# Fitting a nanobody to a PadR domain

The surface this nanobody covers combines a group of short helices with an adjoining loop rich in proline and arginine. It belongs to the target, a PadR N-terminal domain-containing transcription regulator from Actinomycetes. All structures and outcomes here are predictions from a model, and none has been checked in the laboratory.

Target sequence: MAANANGPKGTPQTVAVLRALLDSSTGEMYGTEICAAAGLASGTIHPILARLEGLGWLDSRWEDINPQERGRPRRRYYSLSTQGAESARVLVEQADERRARLQAMRPGLAGGAI

Starting nanobody: QVQLVESGGGLVQAGGSLRLSCVVSGSDFSGADYGWYRQAPGKQRELVAAISIFGGIEYVDSVKGRFTISKDNAKKTVYLQMNSLKPEDTADYFCNLERGGGRTLDVWGQGTQVTVSS

In silico complex, binder last:
Amino acid sequence: MAANANGPKGTPQTVAVLRALLDSSTGEMYGTEICAAAGLASGTIHPILARLEGLGWLDSRWEDINPQERGRPRRRYYSLSTQGAESARVLVEQADERRARLQAMRPGLAGGAI
Amino acid sequence: QVQLVESGGGLVQAGGSLRLSCVVSGSDFSGADYGWYRQAPGKQRELVAAISIFGGIEYVDSVKGRFTISKDNAKKTVYLQMNSLKPEDTADYFCNLERGGGRTLDVWGQGTQVTVSS
């Protein structure tokens, strides 16, 4: 389990990014799609993606196309690594448990991200 | 209503330089992918240069080493610096904004004409 001492903090922003990636139907997302799915600005998302990639939780790749032939630029896709997907599920579960405990202390409170 | 307004085009002699500007309004400037495209009379619009949301940059081969794309988040402006201009660079130049690979947002400016005389 590589999510322990050197894993990212389970901040609401990091959890939102990881949840977006875990929920992706194709397993890969553009940077602009991650921002939209997480509901966060690009300036908030970029450092999170960089840290996750540096920890080995996230992989990225450029499309394998010739931009001149396709008439458009290559796009960069992000996906969770095998390690990252396992670690992300743990981190997201822990965040969900914290939220559930707080809601149990204050019944009826509609919870946003903590 | 997202708007892109290009400027900086004009008539220039071969070997000269121009700087194109694309001012963006009505959208989160830093949350998008940007491109410069050009279209000469009777030809298809072609990619020239692109700058992605997190700073990745691409050029087509015919402009590498001569053109530079950049952006200024504070001014909400995308630039194309064009040096060592050739007559074959003559075209209408268009700025493009994309989100979600064009599925969420795909906006074009009206273009700015660049004419390079020999």
């Amino acid at each position: 389990m590589a999510a322990n001492a050197n894993g990212p903090k389970g901040t609401p922003q990091t959890v939102a990014v990881l949840r977006a990636l875990l929920d992706s139907s194709t397993g890969e997302m553009y940077g602009t799609e991650i921002c939209a799915a997480a509901g966060l600005a690009s300036g908030t998302i970029h450092p999170i993606l960089a840290r996750l990639e540096g920890l080995g939780w996230l992989d990225s790749r450029w499309e394998d196309i010739n931009p001149q032939e396709r008439g458009r630029p290559r796009r960069r896709y992000y996906s969770l690594s095998t390690q990252g997907a396992e670690s992300a599920r743990v981190l997201v579960e822990q965040a969900d448990e914290r939220r559930a405990r707080l809601q149990a202390m204050r019944p009826g409170l509609a919870g946003g991200a903590i | 209503q997202v708007q892109l307004v290009e400027s900086g085009g004009g008539l220039v002699q071969a070997g000269g330089s121009l700087r194109l500007s694309c001012v963006v309004s009505g959208s989160d400037f830093s949350g998008a992918d940007y491109g410069w495209y050009r279209q000469a009379p009777g030809k298809q619009r072609e990619l020239v240069a692109a700058i992605s949301i997190f700073g990745g940059i691409e050029y087509v081969d015919s402009v590498k080493g001569r053109f530079t794309i950049s952006k200024d988040n504070a001014k909400k402006t995308v630039y194309l610096q064009m040096n060592s201009l050739k007559p074959e660079d003559t075209a209408d130049y268009f700025c493009n904004l994309e989100r979600g690979g064009g599925r969420t947002l795909d906006v074009w400016g009206q273009g700015t004409q660049v004419t390079v005389s020999s």

Residues are numbered sequentially along each chain, without an antibody numbering scheme. At the start, the binder's three CDR loops lie against the helical face, around the target's G31, T32, S42 and H46. Binder L47, A50, E58 and V60 meet the target's stretch from P67 to R74. Each variant is made from the running best and compared with it.

## CDR2 against helix and strand

Problem: What does F54M, in CDR2, do to the starting design?

Solution: Predicted binding is much weaker. Binder F54 packs against the target's G31, H46, L49 and Y78, whereas the methionine variant has no reliable pose. Methionine is also hydrophobic, so the site probably needs the flat, rigid shape of a ring.

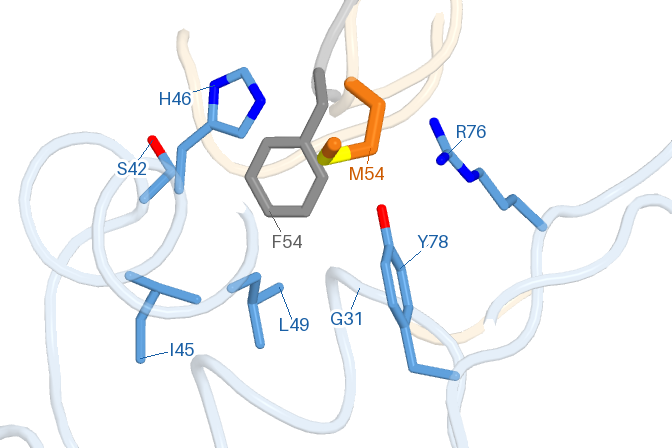
F54M overlaid on the earlier pose near target G31, H46, L49 and Y78, with the old side chain gray, the new one orange and target residues blue. Here and below, any dashes link polar atoms that lie close in one sampled model; the description keeps to bonds found in a majority of the models.

Problem: How does G56W, also in CDR2, fare?

Solution: It comes out ahead in the prediction and becomes the running best. Glycine only grazes the target's W62, while tryptophan packs against W62 and R76, both on strands. A broad ring suits an aromatic neighbor and the flat end of an arginine, which likely explains the gain. Nearby, binder I53 picks up target C35, and F54 gains C35 and S42 while leaving Y78.

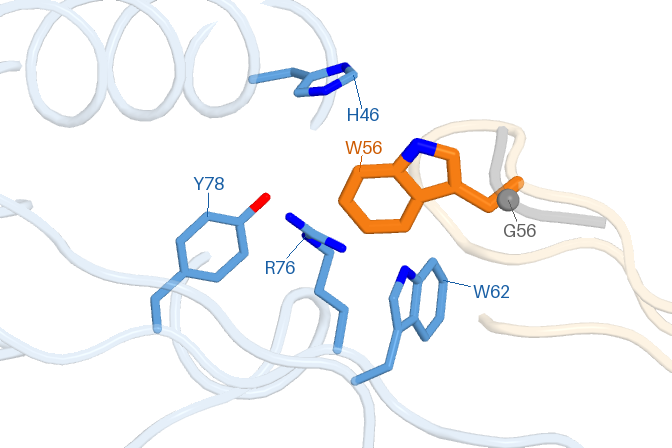
G56W beside target H46, W62, R76 and Y78.

Problem: With W56 in place, what follows from I53T in CDR2?

Solution: The substitution is computed to be strongly unfavorable. Binder I53 rests on the target's G31, T32, C35 and S42, but with threonine the model cannot place the binder with confidence. Threonine keeps the branched shape yet is shorter and polar, suggesting that nonpolar bulk matters here.

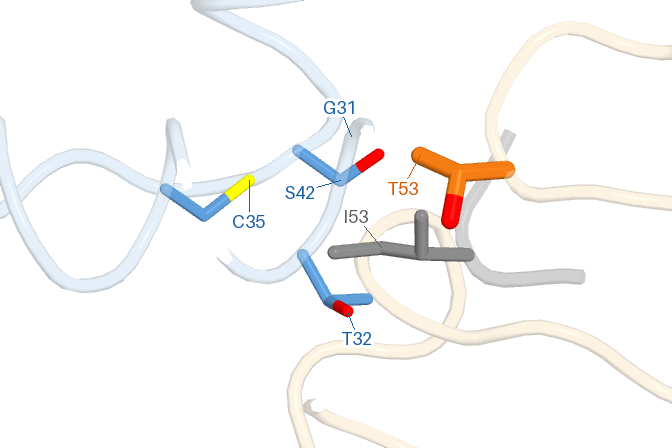
I53T with target G31, T32, C35 and S42.

Problem: What about I53R?

Solution: This variant is expected to be a far weaker binder. It adopts a different pose, in which arginine hydrogen-bonds to target S24 instead of filling the isoleucine site. A long, charged side chain presumably fits poorly against that patch of small residues.

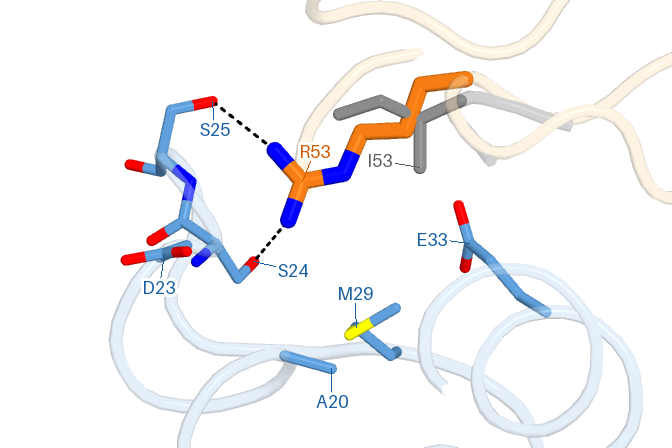
I53R near target D23, S24, S25 and E33, with the old binder laid onto the new pose.

Problem: And how does I53H compare?

Solution: It falls far behind in the prediction, with no dependable pose to replace the packing of isoleucine. Histidine offers bulk, but as a flat, polar ring. Size alone is apparently not enough.

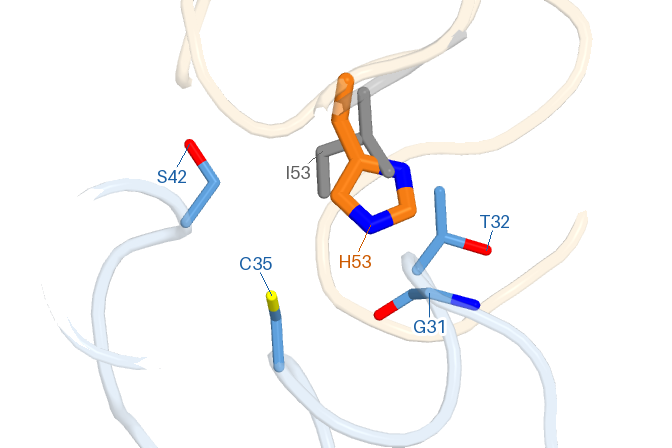
I53H laid onto the earlier pose, with target G31, T32, C35 and S42.

## The CDR loops along the helical face

Problem: What happens with G100K in CDR3?

Solution: It is predicted to destabilize the complex severely. In the running best, the backbone of binder G100 hydrogen-bonds to the target's Y30 and T32; with lysine, no trustworthy pose emerges. Glycine can approach closely and take backbone angles that other residues resist, and either property may be needed.

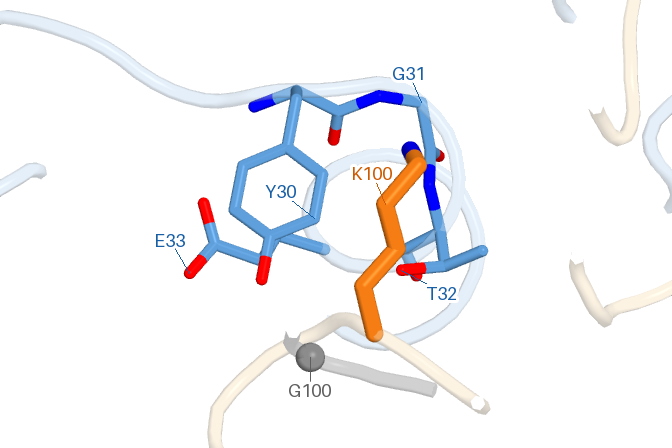
G100K overlaid on the earlier pose, by target Y30, G31, T32 and E33.

Problem: Back in CDR2, what is the effect of F54D?

Solution: Predicted binding is far weaker. In the running best, the ring lies among target G31, C35, S42, I45, H46 and L49, while the aspartate variant leaves the pose uncertain. A short, charged group probably cannot fill this partly hydrophobic site and is costly to strip of water.

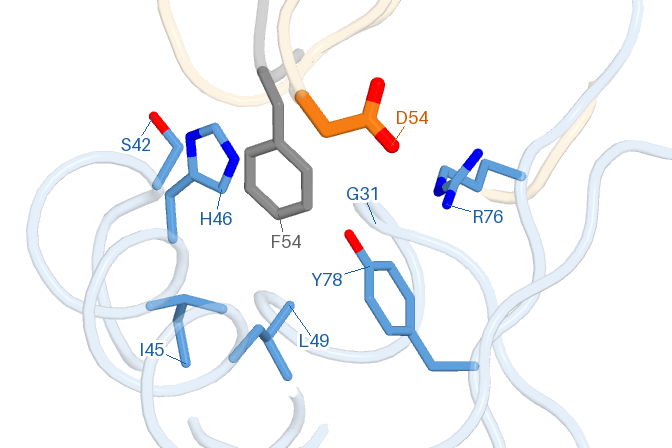
F54D laid onto the earlier pose, with target G31, I45, H46 and L49.

Problem: How does S30N, in CDR1, perform?

Solution: It comes out about level in the prediction and is not carried forward. Both serine and asparagine hydrogen-bond to target S42 through the binder's backbone, an interaction that needs no particular side chain.

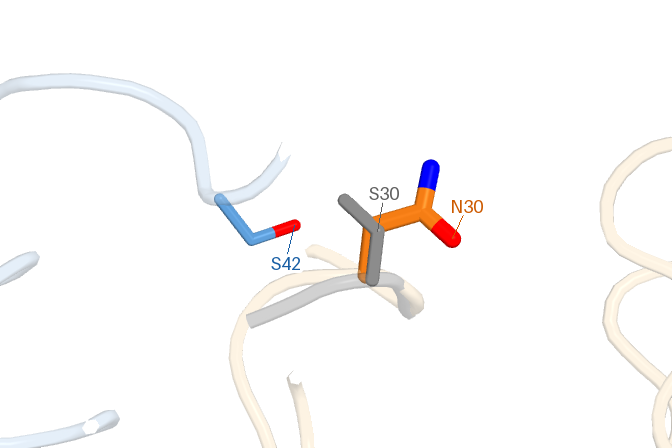
S30N next to target S42.

Problem: What does I53P do in CDR2?

Solution: The computed effect is highly unfavorable. The fit of isoleucine against target G31, T32, C35 and S42 gives way to an unresolved pose. Proline is nonpolar, but it reaches less far and constrains the backbone, so it may both underfill the site and distort the loop.

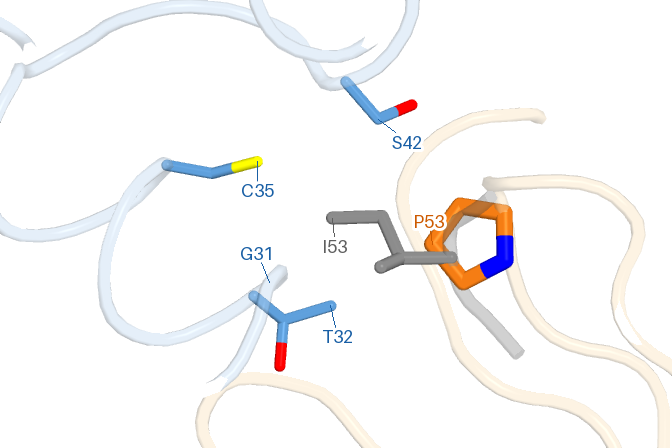
I53P with target G31, T32, C35 and S42.

Problem: What results from G31D in the binder's CDR1?

Solution: The variant is expected to be a stronger binder and becomes the running best, retaining W56. Glycine merely brushes target T32. Aspartate packs on target A41 and hydrogen-bonds to both the backbone and side chain of S42. A carboxylate is a good acceptor for an amide and a hydroxyl, which plausibly accounts for the gain.

Elsewhere, binder D33 now packs on target T32, and E98 packs on and hydrogen-bonds to target Y30. Binder F54 loses C35, and G100 loses its bond to Y30.

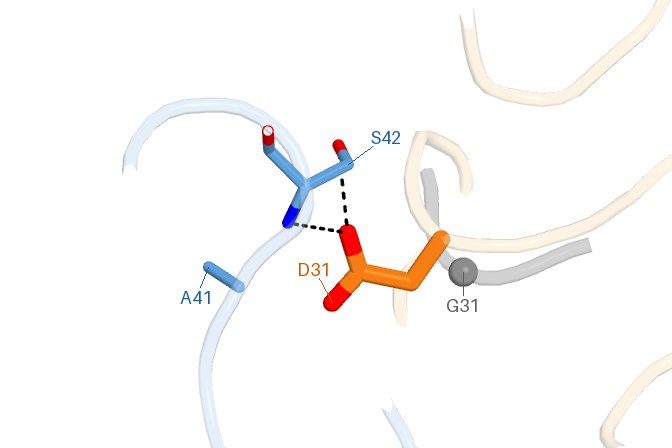
Binder G31D with target A41 and S42.

Problem: With D31 and W56 both present, how does F54S fare?

Solution: It lands far behind in the prediction. The ring's packing on target G31, S42, H46 and L49 is lost, and in a different pose serine hydrogen-bonds to target N4 and the backbone of N6. Serine seems too small and polar to hold the original site, and new hydrogen bonds elsewhere do not compensate.

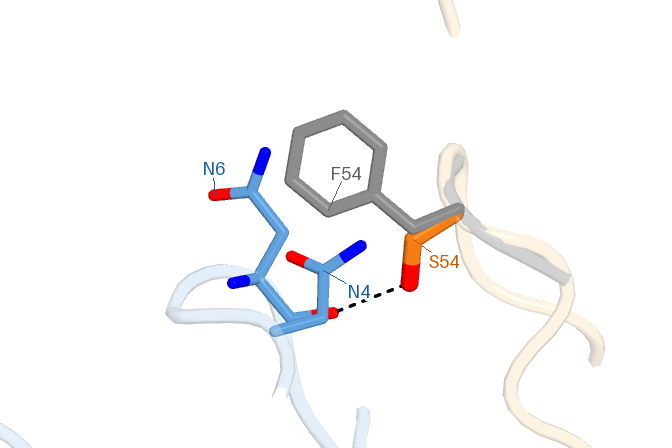
F54S by target N4 and N6, with the old binder laid onto the new pose.

Problem: What about F54L?

Solution: Predicted binding is again much weaker. Leucine keeps target G31 and H46 and touches Y78, but loses S42 and L49. Binder E98 also parts from target Y30. Together with the methionine result, this suggests that hydrophobicity cannot replace the reach and flat face of phenylalanine.

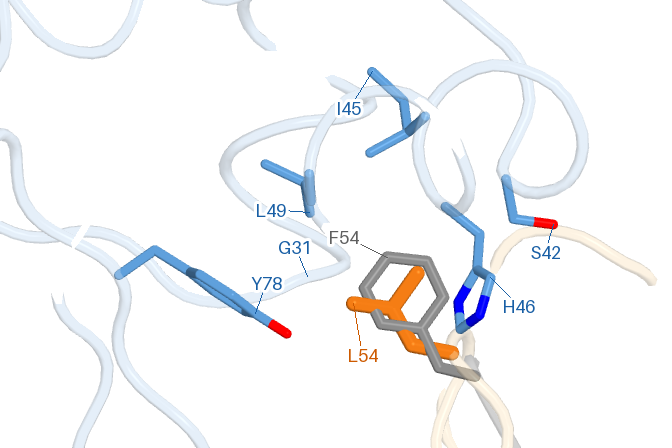
F54L among target G31, S42, H46, L49 and Y78.

Problem: What does S30T do in CDR1?

Solution: Predicted binding is essentially unchanged, so serine stays. Threonine preserves the backbone hydrogen bond to target S42, and its extra methyl group finds no new partner.

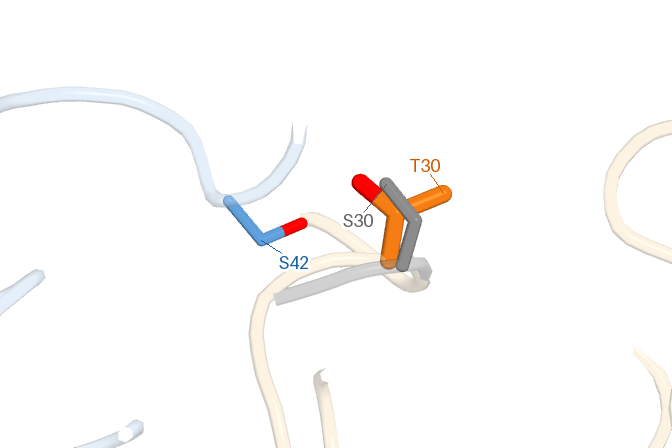
S30T beside target S42.

Problem: How does R99L, in CDR3, compare?

Solution: It is computed to be roughly neutral and is not kept. Arginine and leucine alike hardly reach target T32, which may be why removing the charge matters so little. The backbone bond from binder G100 to T32 disappears without an evident cost.

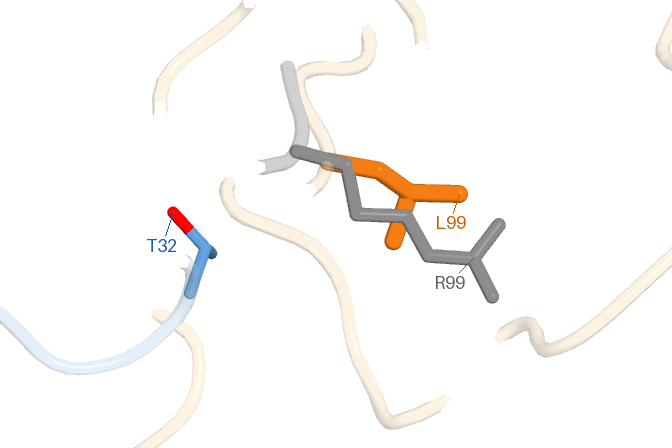
R99L near target T32.

Problem: What is the effect of S30D in CDR1?

Solution: The prediction puts it on a par with the running best, which stands. Aspartate makes no lasting contact with the target, so the backbone bond to S42 goes, as does the bond from binder G100 to target T32. The contacts do not explain the tie, though binder D31 may hold S42 well enough alone.

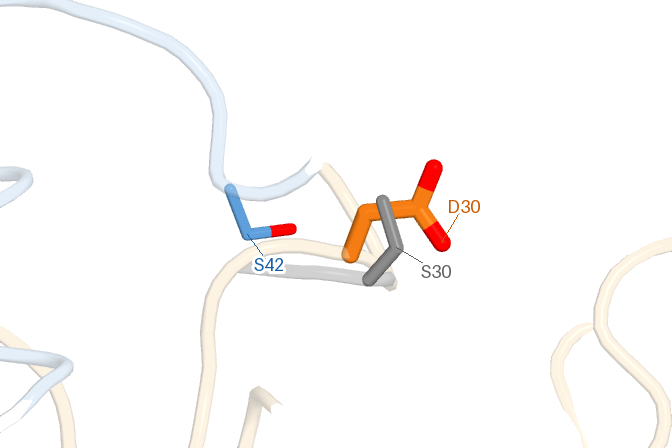
S30D with target S42.

## The strands and the CDR3 edge

Problem: What follows from W56N in CDR2?

Solution: It is predicted to destabilize the complex greatly. Asparagine still touches target W62 but misses R76, probably because it is too small to span them. Binder D33 also loses target T32, and E98 loses Y30.

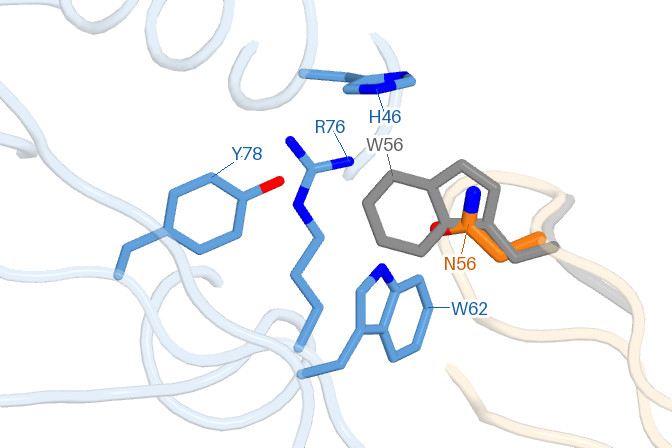
W56N with target H46, W62, R76 and Y78.

Problem: How does G100N, in CDR3, fare?

Solution: It is expected to be a weaker binder. Asparagine keeps the backbone bond to target T32 and adds packing on E33, but the D33 contact with target T32 and the E98 contacts with target Y30 vanish. Given the lysine result too, a side chain here may disturb how the loop sits.

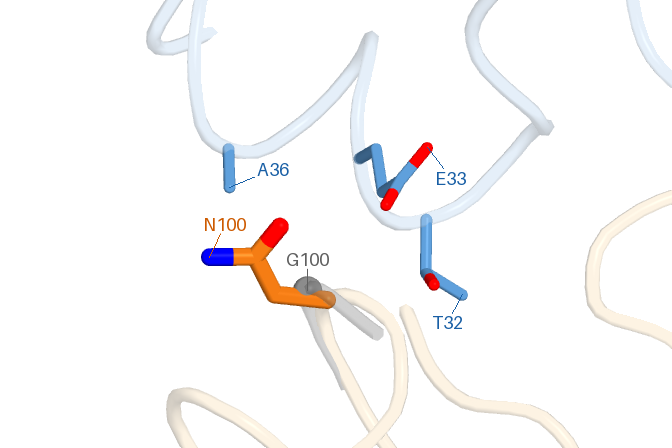
G100N by target T32, E33 and A36.

Problem: What happens with W56S in CDR2?

Solution: It comes out behind in the prediction. Like asparagine, serine retains target W62 and loses R76, supporting the inference that a large side chain is needed to cover both. The penalty is smaller than for asparagine, perhaps because the D33 and E98 contacts survive.

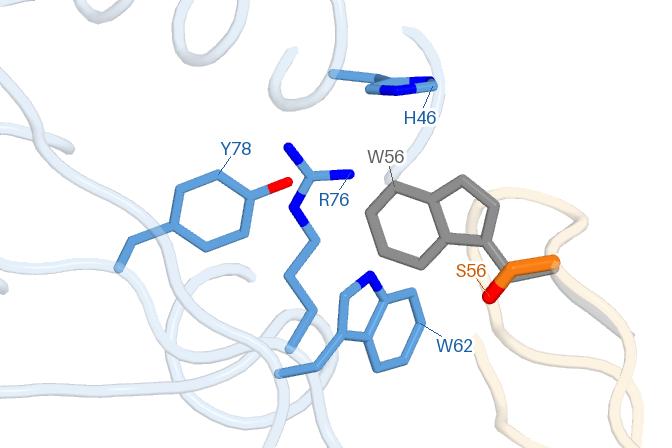
W56S with target H46, W62, R76 and Y78.

Problem: What does G101F do in CDR3?

Solution: Predicted binding stays about the same, and glycine is retained. The backbone bond from position 101 to target T32 is exchanged for ring packing on target M29, E33, A36 and A37, and the backbone of binder G102 bonds to E33. Binder E98 loses target Y30, so gains and losses may cancel.

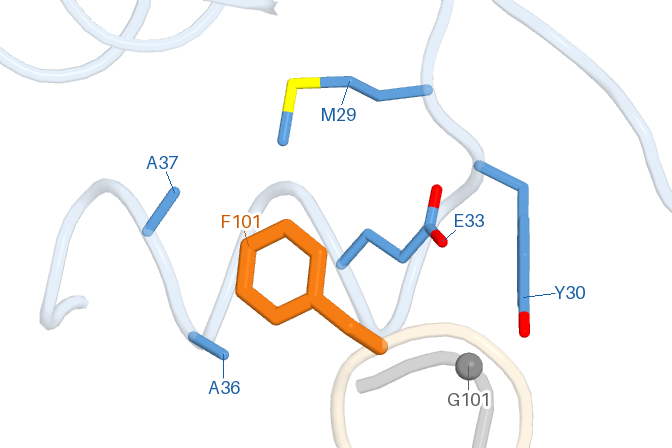
G101F against target M29, E33, A36 and A37.

## The complete interface

The best design overall is G31D/G56W. It has a confidently modelled interface and is expected to be a much stronger binder than the starting nanobody.

Final sequence: QVQLVESGGGLVQAGGSLRLSCVVSGSDFSDADYGWYRQAPGKQRELVAAISIFGWIEYVDSVKGRFTISKDNAKKTVYLQMNSLKPEDTADYFCNLERGGGRTLDVWGQGTQVTVSS

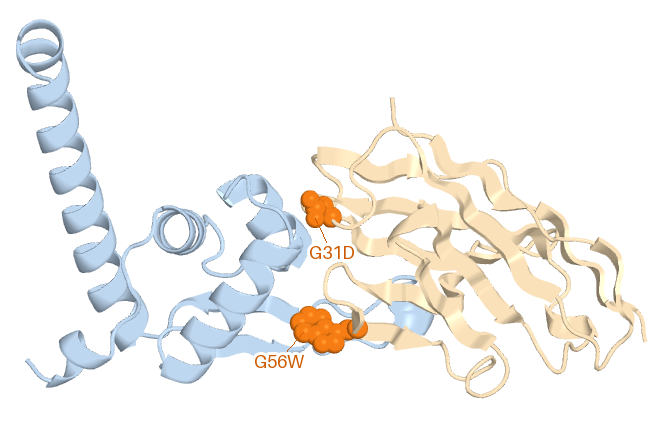
The final complex, with the target pale blue, the binder pale orange and the side chains that differ from the start as orange spheres.

## What this target wants from a binder

The predictions favor a closely fitted, hydrophobic CDR2. Isoleucine at binder position 53 suits the patch of target G31, T32, C35 and S42, and phenylalanine at 54 suits the site by H46 and L49. Every replacement tried at either position carries a large predicted penalty, even nonpolar ones. At 56, they favor a broad aromatic side chain, tryptophan, that covers target W62 and R76.

Beside this core, they favor a short hydrogen-bond acceptor, aspartate, at binder position 31 to engage target S42, and glycine at 100, close to target T32. Binder L47, A50 and V60 pack along the target's proline- and arginine-rich stretch, and E58 forms a salt bridge with R74. These positions were not varied, so their importance is unknown.

Binder positions 30, 99 and 101 tolerate the substitutions tried without a predicted gain. The changes to avoid, by these predictions, are altering the shape or polarity of 53 and 54, shrinking 56, and adding a side chain at 100.